Reshaping a minibinder for a putative Se/S carrier domain

The surface covered by the binder was a helix bearing aromatic and polar side chains, together with the edge of the neighbouring β-sheet. It belongs to a putative Se/S carrier protein-like domain-containing protein from Bacillota. All structures and outcomes here are a structural model's predictions, plausible but unverified by experiment.

Target sequence: MKEYYIAVFKSKNYAMQIFYTLENHGYYFFNLISTPAQISGGCGYSIKFNRLSDIEYFRIVAGDLNSILQGVYSVERINGKRYYENITI

The starting 93-residue minibinder: MSLEEILKKLENFDKDQVTLTPEEDAMIRRFVSGMEIDPDDEDISDSAIIQAAALFAYARLQDNPSPEREPRGLALAARLVELLLEKKEKAKQ

The binder's second and third helices lay against the target's helix, around M16, F19 and Y20, while the loop between them ran along the target's strand at L32. Each step edited the current lead, the best design up to that point.

1. D40E, L55R and D63E together ranked far worse than the starting design, leaving no reliable binding arrangement. Binder D40 had formed salt bridges with target R77 and R82, and binder D63 had touched target Y20. Binder L55 had nestled among target K12, N13, M16 and Y45, where arginine would put a positive charge near a lysine. That is a plausible clash, though the edits cannot be separated.

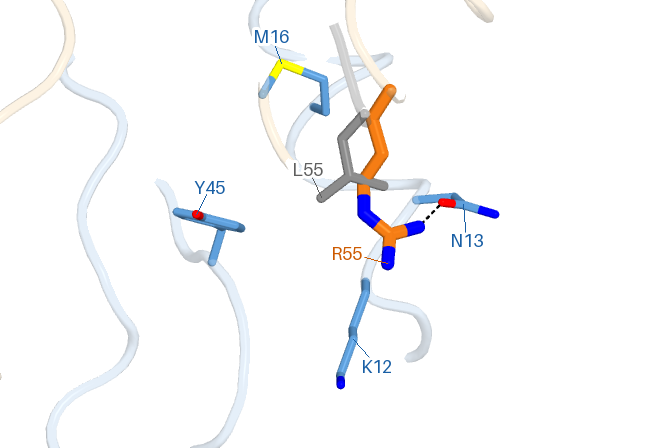
L55R beside target K12, N13, M16 and Y45, with the old side chain gray, the new one orange and target residues blue. In every panel, a dashed line is a polar contact in that particular model; the text goes by what most predictions agree on, which may be fewer bonds.

2. R30Y, E36D and Q51N were predicted to be severely damaging, and the model could not place the binder with confidence. Binder R30 had rested on target Y28, and Q51 had only grazed target K12. Binder E36 had lain against target N31 and I33 and formed a salt bridge with target K48. Aspartate keeps the charge but may lack the reach.

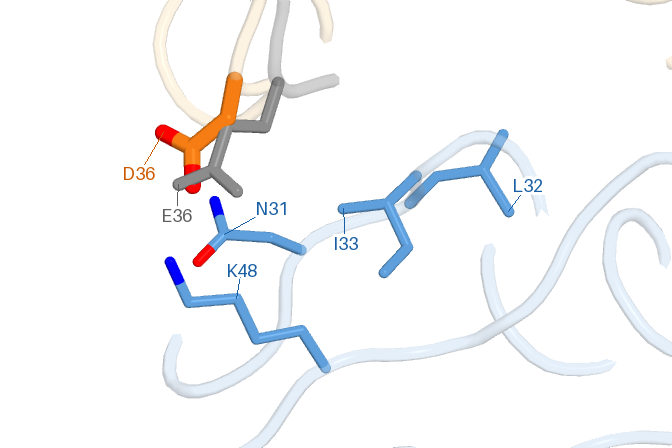
E36D, laid onto the earlier design's pose, with target N31, L32, I33 and K48.

3. With F31Y, D40H and Y58R, predicted affinity was much lower and the binding arrangement uncertain. Binder F31 had sat among target M16, F19, Y20 and E23, a largely nonpolar hollow that might not accommodate an added hydroxyl. The other edits removed the acid facing target R77 and R82 and the ring lying on target N13.

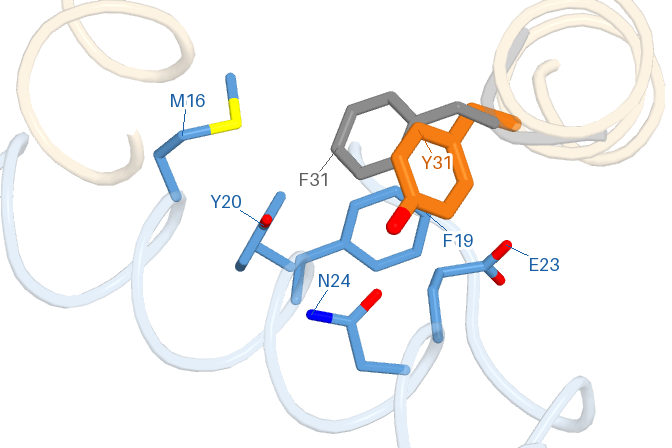
F31Y, laid onto the earlier design's pose, with target M16, F19, Y20, E23 and N24.

4. D38N was predicted to be tolerated, with no real gain, so the starting design remained the current lead. The neutral amide lost the aspartate's salt bridge to target R82 and found no lasting partner. That peripheral charge pair apparently contributed little.

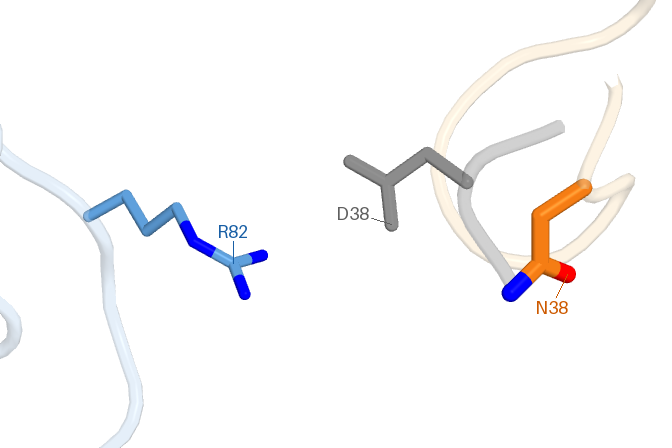
D38N with target R82.

5. The combination of L3S, F31W and I44N was far inferior by the score and gave no dependable complex. Binder L3 had merely brushed target N13, and I44 had no persistent target contact. Tryptophan may have been too bulky for the hollow by target F19 and Y20, but the two polar replacements could also have unsettled the binder's fold.

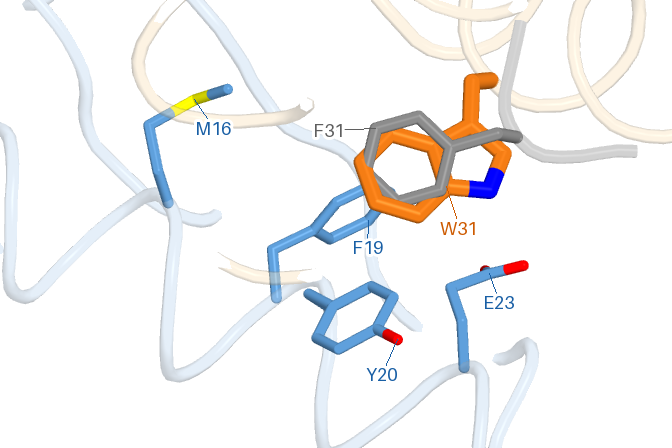
F31W with target M16, F19, Y20 and E23.

6. M35V ranked about level with the current lead and was not kept. Valine leaned on target L32 just as methionine had, suggesting that a smaller nonpolar side chain was enough here.

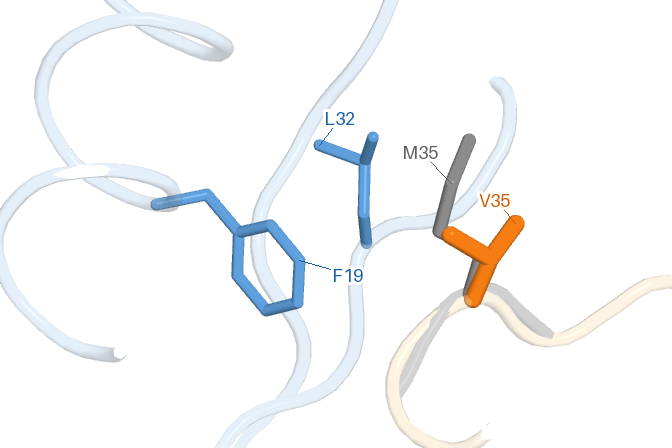
M35V with target F19 and L32.

7. A59E alone was expected to reduce affinity sharply, and no convincing complex remained. The alanine had fitted against target M16, Q17 and Y20. Glutamate probably forced both bulk and charge into a spot where the helices approached closely.

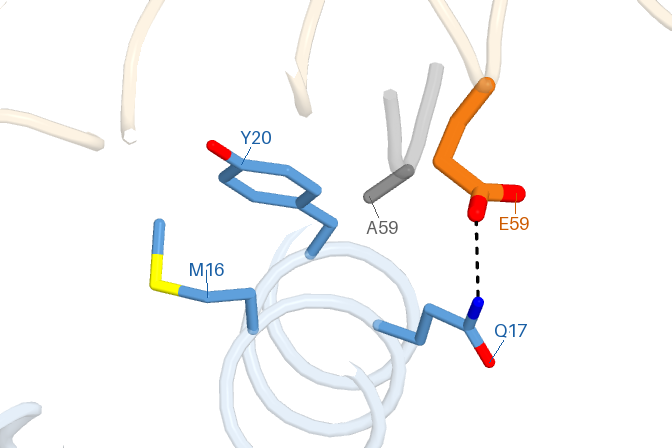
A59E with target M16, Q17 and Y20.

8. A48R left predicted affinity essentially unchanged and was set aside. This binder position hydrogen-bonded to target Y45 through its backbone, which arginine did as well as alanine.

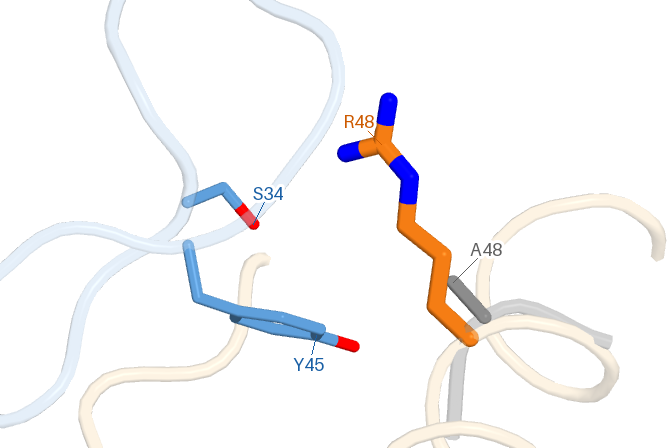
A48R with target S34 and Y45.

9. R30M, D40Y and R60W together ranked far worse, with no trustworthy placement of the binder. Binder R30 had lain on target Y28, D40 had paired with target R77 and R82, and R60 had lain on target Y20. Three charged side chains became uncharged at once, and which mattered is unknown.

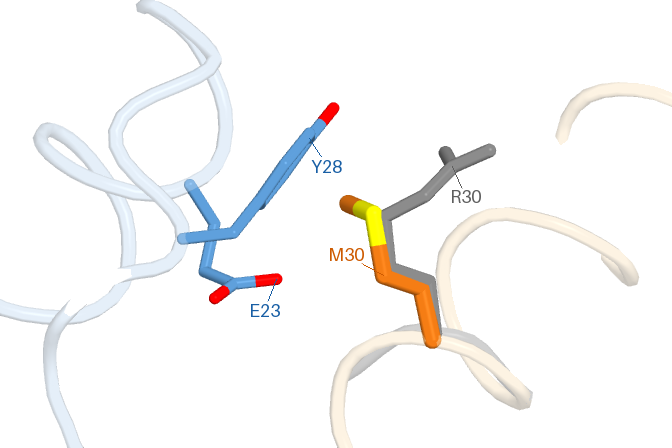
R30M, laid onto the earlier design's pose, with target E23 and Y28.

10. F31V by itself was predicted to be highly damaging, leaving the binding arrangement unresolved. Valine probably could not span the space that phenylalanine filled among target M16, F19, Y20 and E23. Its branching next to the backbone also suits a helix poorly.

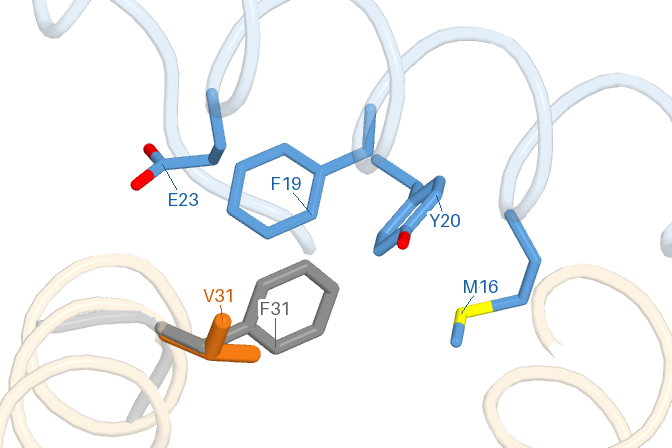
F31V with target M16, F19, Y20 and E23.

11. Predicted affinity was far lower with F31L, E36G and D63F, and the model settled on no clear complex. Leucine offered less reach into the hollow by target F19, glycine removed the acid paired with target K48, and phenylalanine replaced the aspartate beside target Y20. Any of these could have contributed.

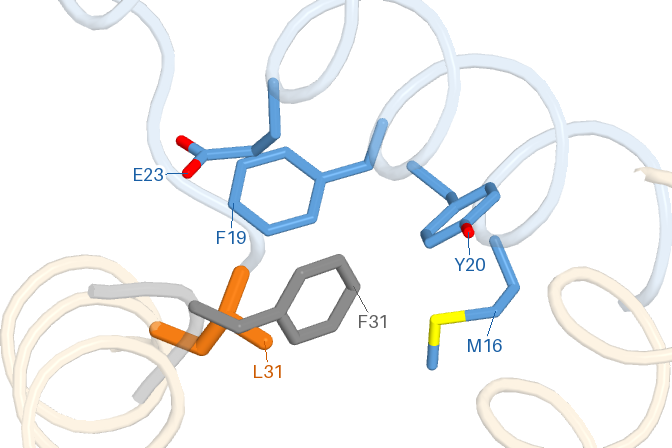
F31L with target M16, F19, Y20 and E23.

12. A48L was predicted to be neutral and was not carried forward. The backbone hydrogen bond to target Y45 survived, although binder A59 lost touch with target Q17. With alanine, arginine and leucine ranking alike, the side chain at binder position 48 seemed to matter little.

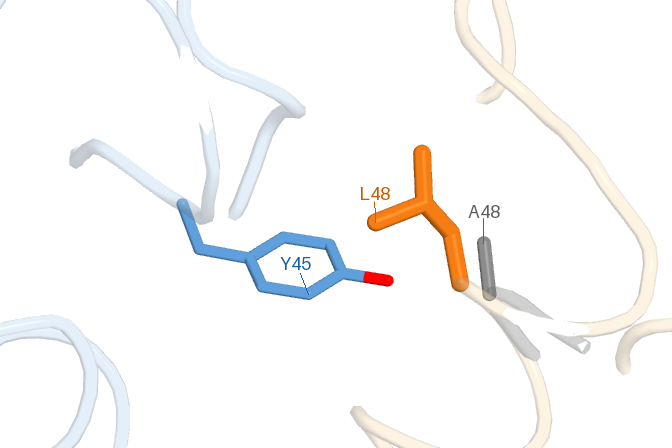
A48L with target Y45.

13. I44L ranked better and became the current lead. Neither side chain held a consistent contact with the target. Elsewhere, binder D41 gained a hydrogen bond to target S34, while the links from binder D38 to target R82 and from binder A48 to target Y45 disappeared. The loop may have settled differently, but the contacts do not clearly explain the gain.

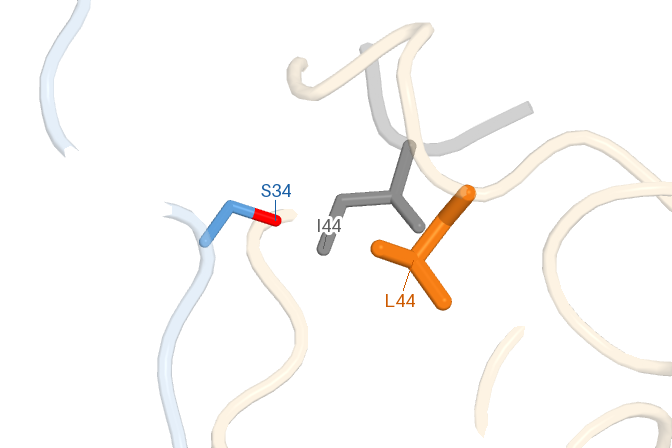
I44L with target S34.

14. G34N was inferior to the new lead by the score. Asparagine kept glycine's backbone hydrogen bonds to target N31 and L32, touched target F19, and added hydrogen bonds to target E23 and the backbone of target Y28. These extra contacts do not account for the decline; perhaps they failed to repay the cost of burying a short polar group.

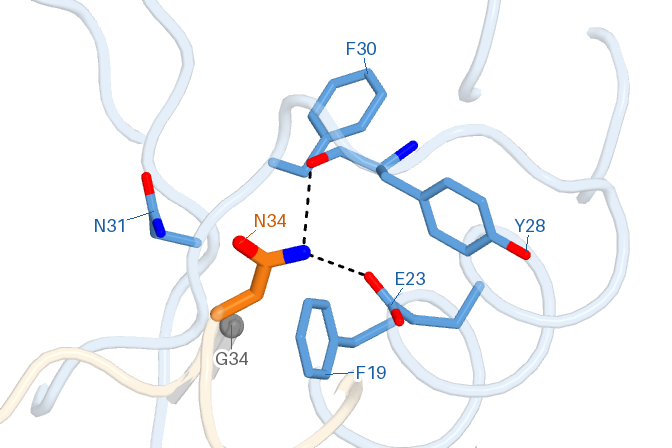
G34N with target F19, E23, Y28, F30 and N31.

15. F31I was expected to reduce affinity greatly, and the binder had no credible placement. Like valine, isoleucine branches next to the backbone and is shorter than phenylalanine. Being nonpolar was apparently not enough for the hollow among target M16, F19, Y20 and E23.

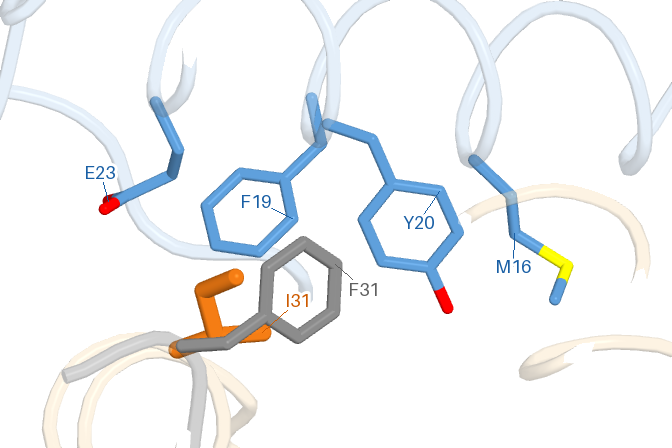
F31I with target M16, F19, Y20 and E23.

16. F31M, A52L and R60Y were together predicted to be advantageous, and all three entered the current lead. Methionine, long and unbranched, still reached target F19, Y20 and E23, though no longer M16. Binder L52 pressed on target M16 and Y45, which alanine had only skimmed in the previous lead. Binder Y60 lay on target Y20 without arginine's hydrogen bond, and binder D63 now supplied one. Binder M35 also gained contact with target F19, and binder F56 with target M16. The nonpolar packing seems to have been redistributed, with no single edit shown to be responsible.

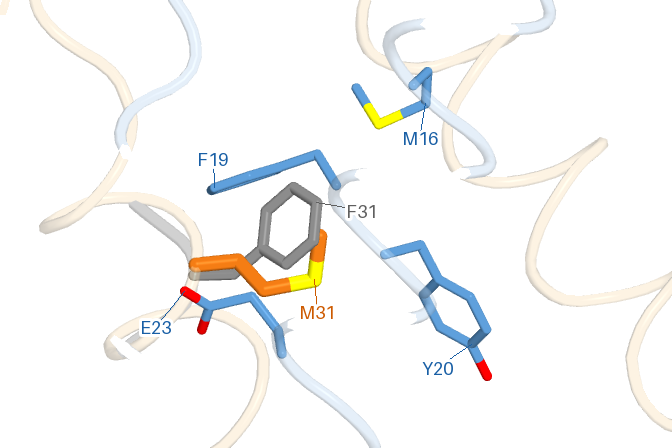
F31M with target M16, F19, Y20 and E23.

17. S33Y, L44M and Y60I ranked far worse than that lead. Binder positions 33 and 44 lost their faint contacts with target N31 and Y45, while I60 still touched target Y20. The binder shifted, so that its M27 took over from its M31 against target Y20 and E23, and the backbone hydrogen bond between binder G34 and target L32 broke. That slippage may explain the loss.

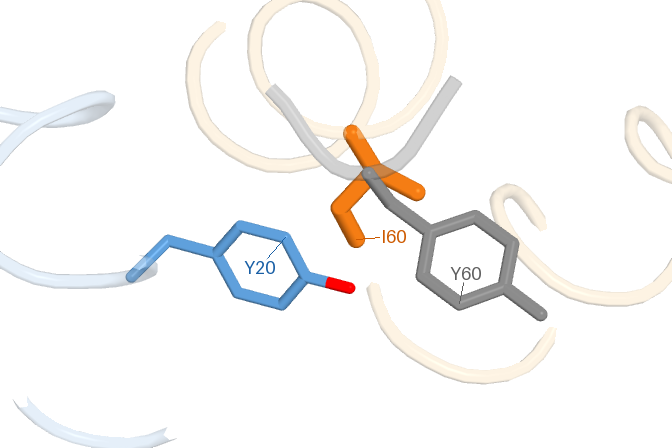
Y60I with target Y20.

18. L52Q, F56Y and Q62R were predicted to be very damaging, leaving the complex in doubt. Binder L52 had covered target M16 and Y45, F56 had covered target M16 and Y20, and Q62 had scarcely reached target Q17. Bringing polar groups into the nonpolar patch around target M16 is a likely cause.

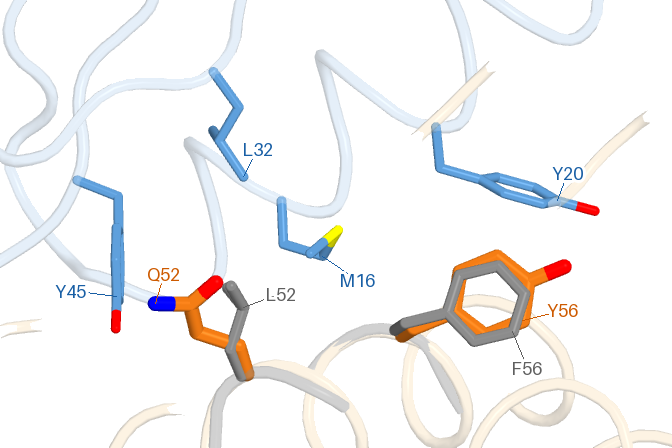
L52Q and F56Y, laid onto the earlier design's pose, with target M16, Y20, L32 and Y45.

19. G34R was expected to enhance affinity and was kept. Arginine preserved the backbone pairing with target L32, lay along target F19, Y28 and N31, formed a salt bridge with target E23, and hydrogen-bonded to the backbone of target F30. Binder M27 gained contact with target E23 and binder E36 a hydrogen bond to target N31, while binder D63 lost its hydrogen bond to target Y20. Arginine's length and charge probably suited this aromatic, acidic spot better than asparagine's short amide, although the two were tried in different leads.

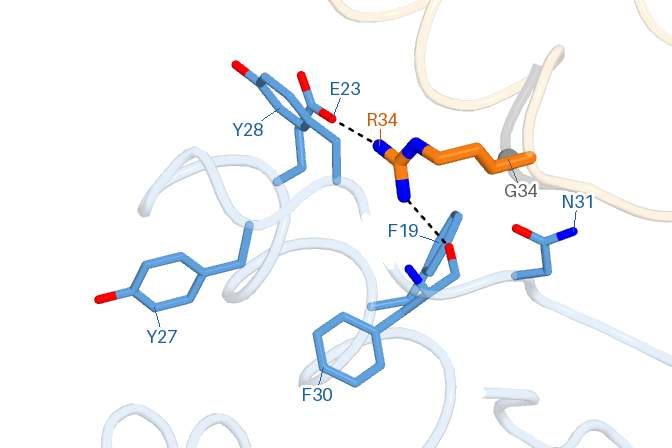
G34R with target F19, E23, Y27, Y28, F30 and N31.

The best design carried F31M, G34R, I44L, A52L and R60Y. It ranked far better than the start, and its interface was predicted with confidence.

Final sequence: MSLEEILKKLENFDKDQVTLTPEEDAMIRRMVSRMEIDPDDEDLSDSAIIQLAALFAYAYLQDNPSPEREPRGLALAARLVELLLEKKEKAKQ

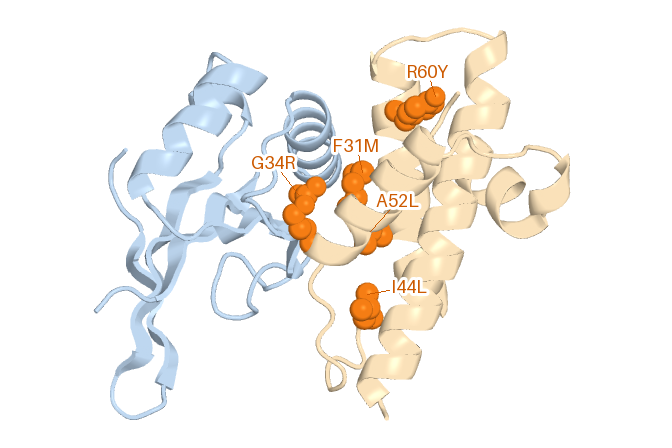
The final complex, with the target pale blue, the binder pale orange and side chains that differ from the start as orange spheres.

The predictions favor a binder that covers target M16, F19 and Y20 with well-fitted nonpolar side chains. Binder position 31 worked with phenylalanine, or with methionine alongside L52 and Y60. Binder L52, L55, F56 and Y60 completed that cover, with a small alanine at 59. Along the target's strand, the predictions favor backbone pairing with L32, an arginine at binder position 34 reaching target E23, and keeping the binder's E36 opposite target K48. Leucine was preferred to isoleucine at binder position 44, while 35, 38 and 48 accepted the replacements tried.

The clearest things to avoid, by these predictions, are valine or isoleucine at binder position 31, glutamate at 59 and asparagine at 34. Polar replacements at 52, 55 and 56, and shorter side chains at 36, also look risky, though they were only tried alongside other edits.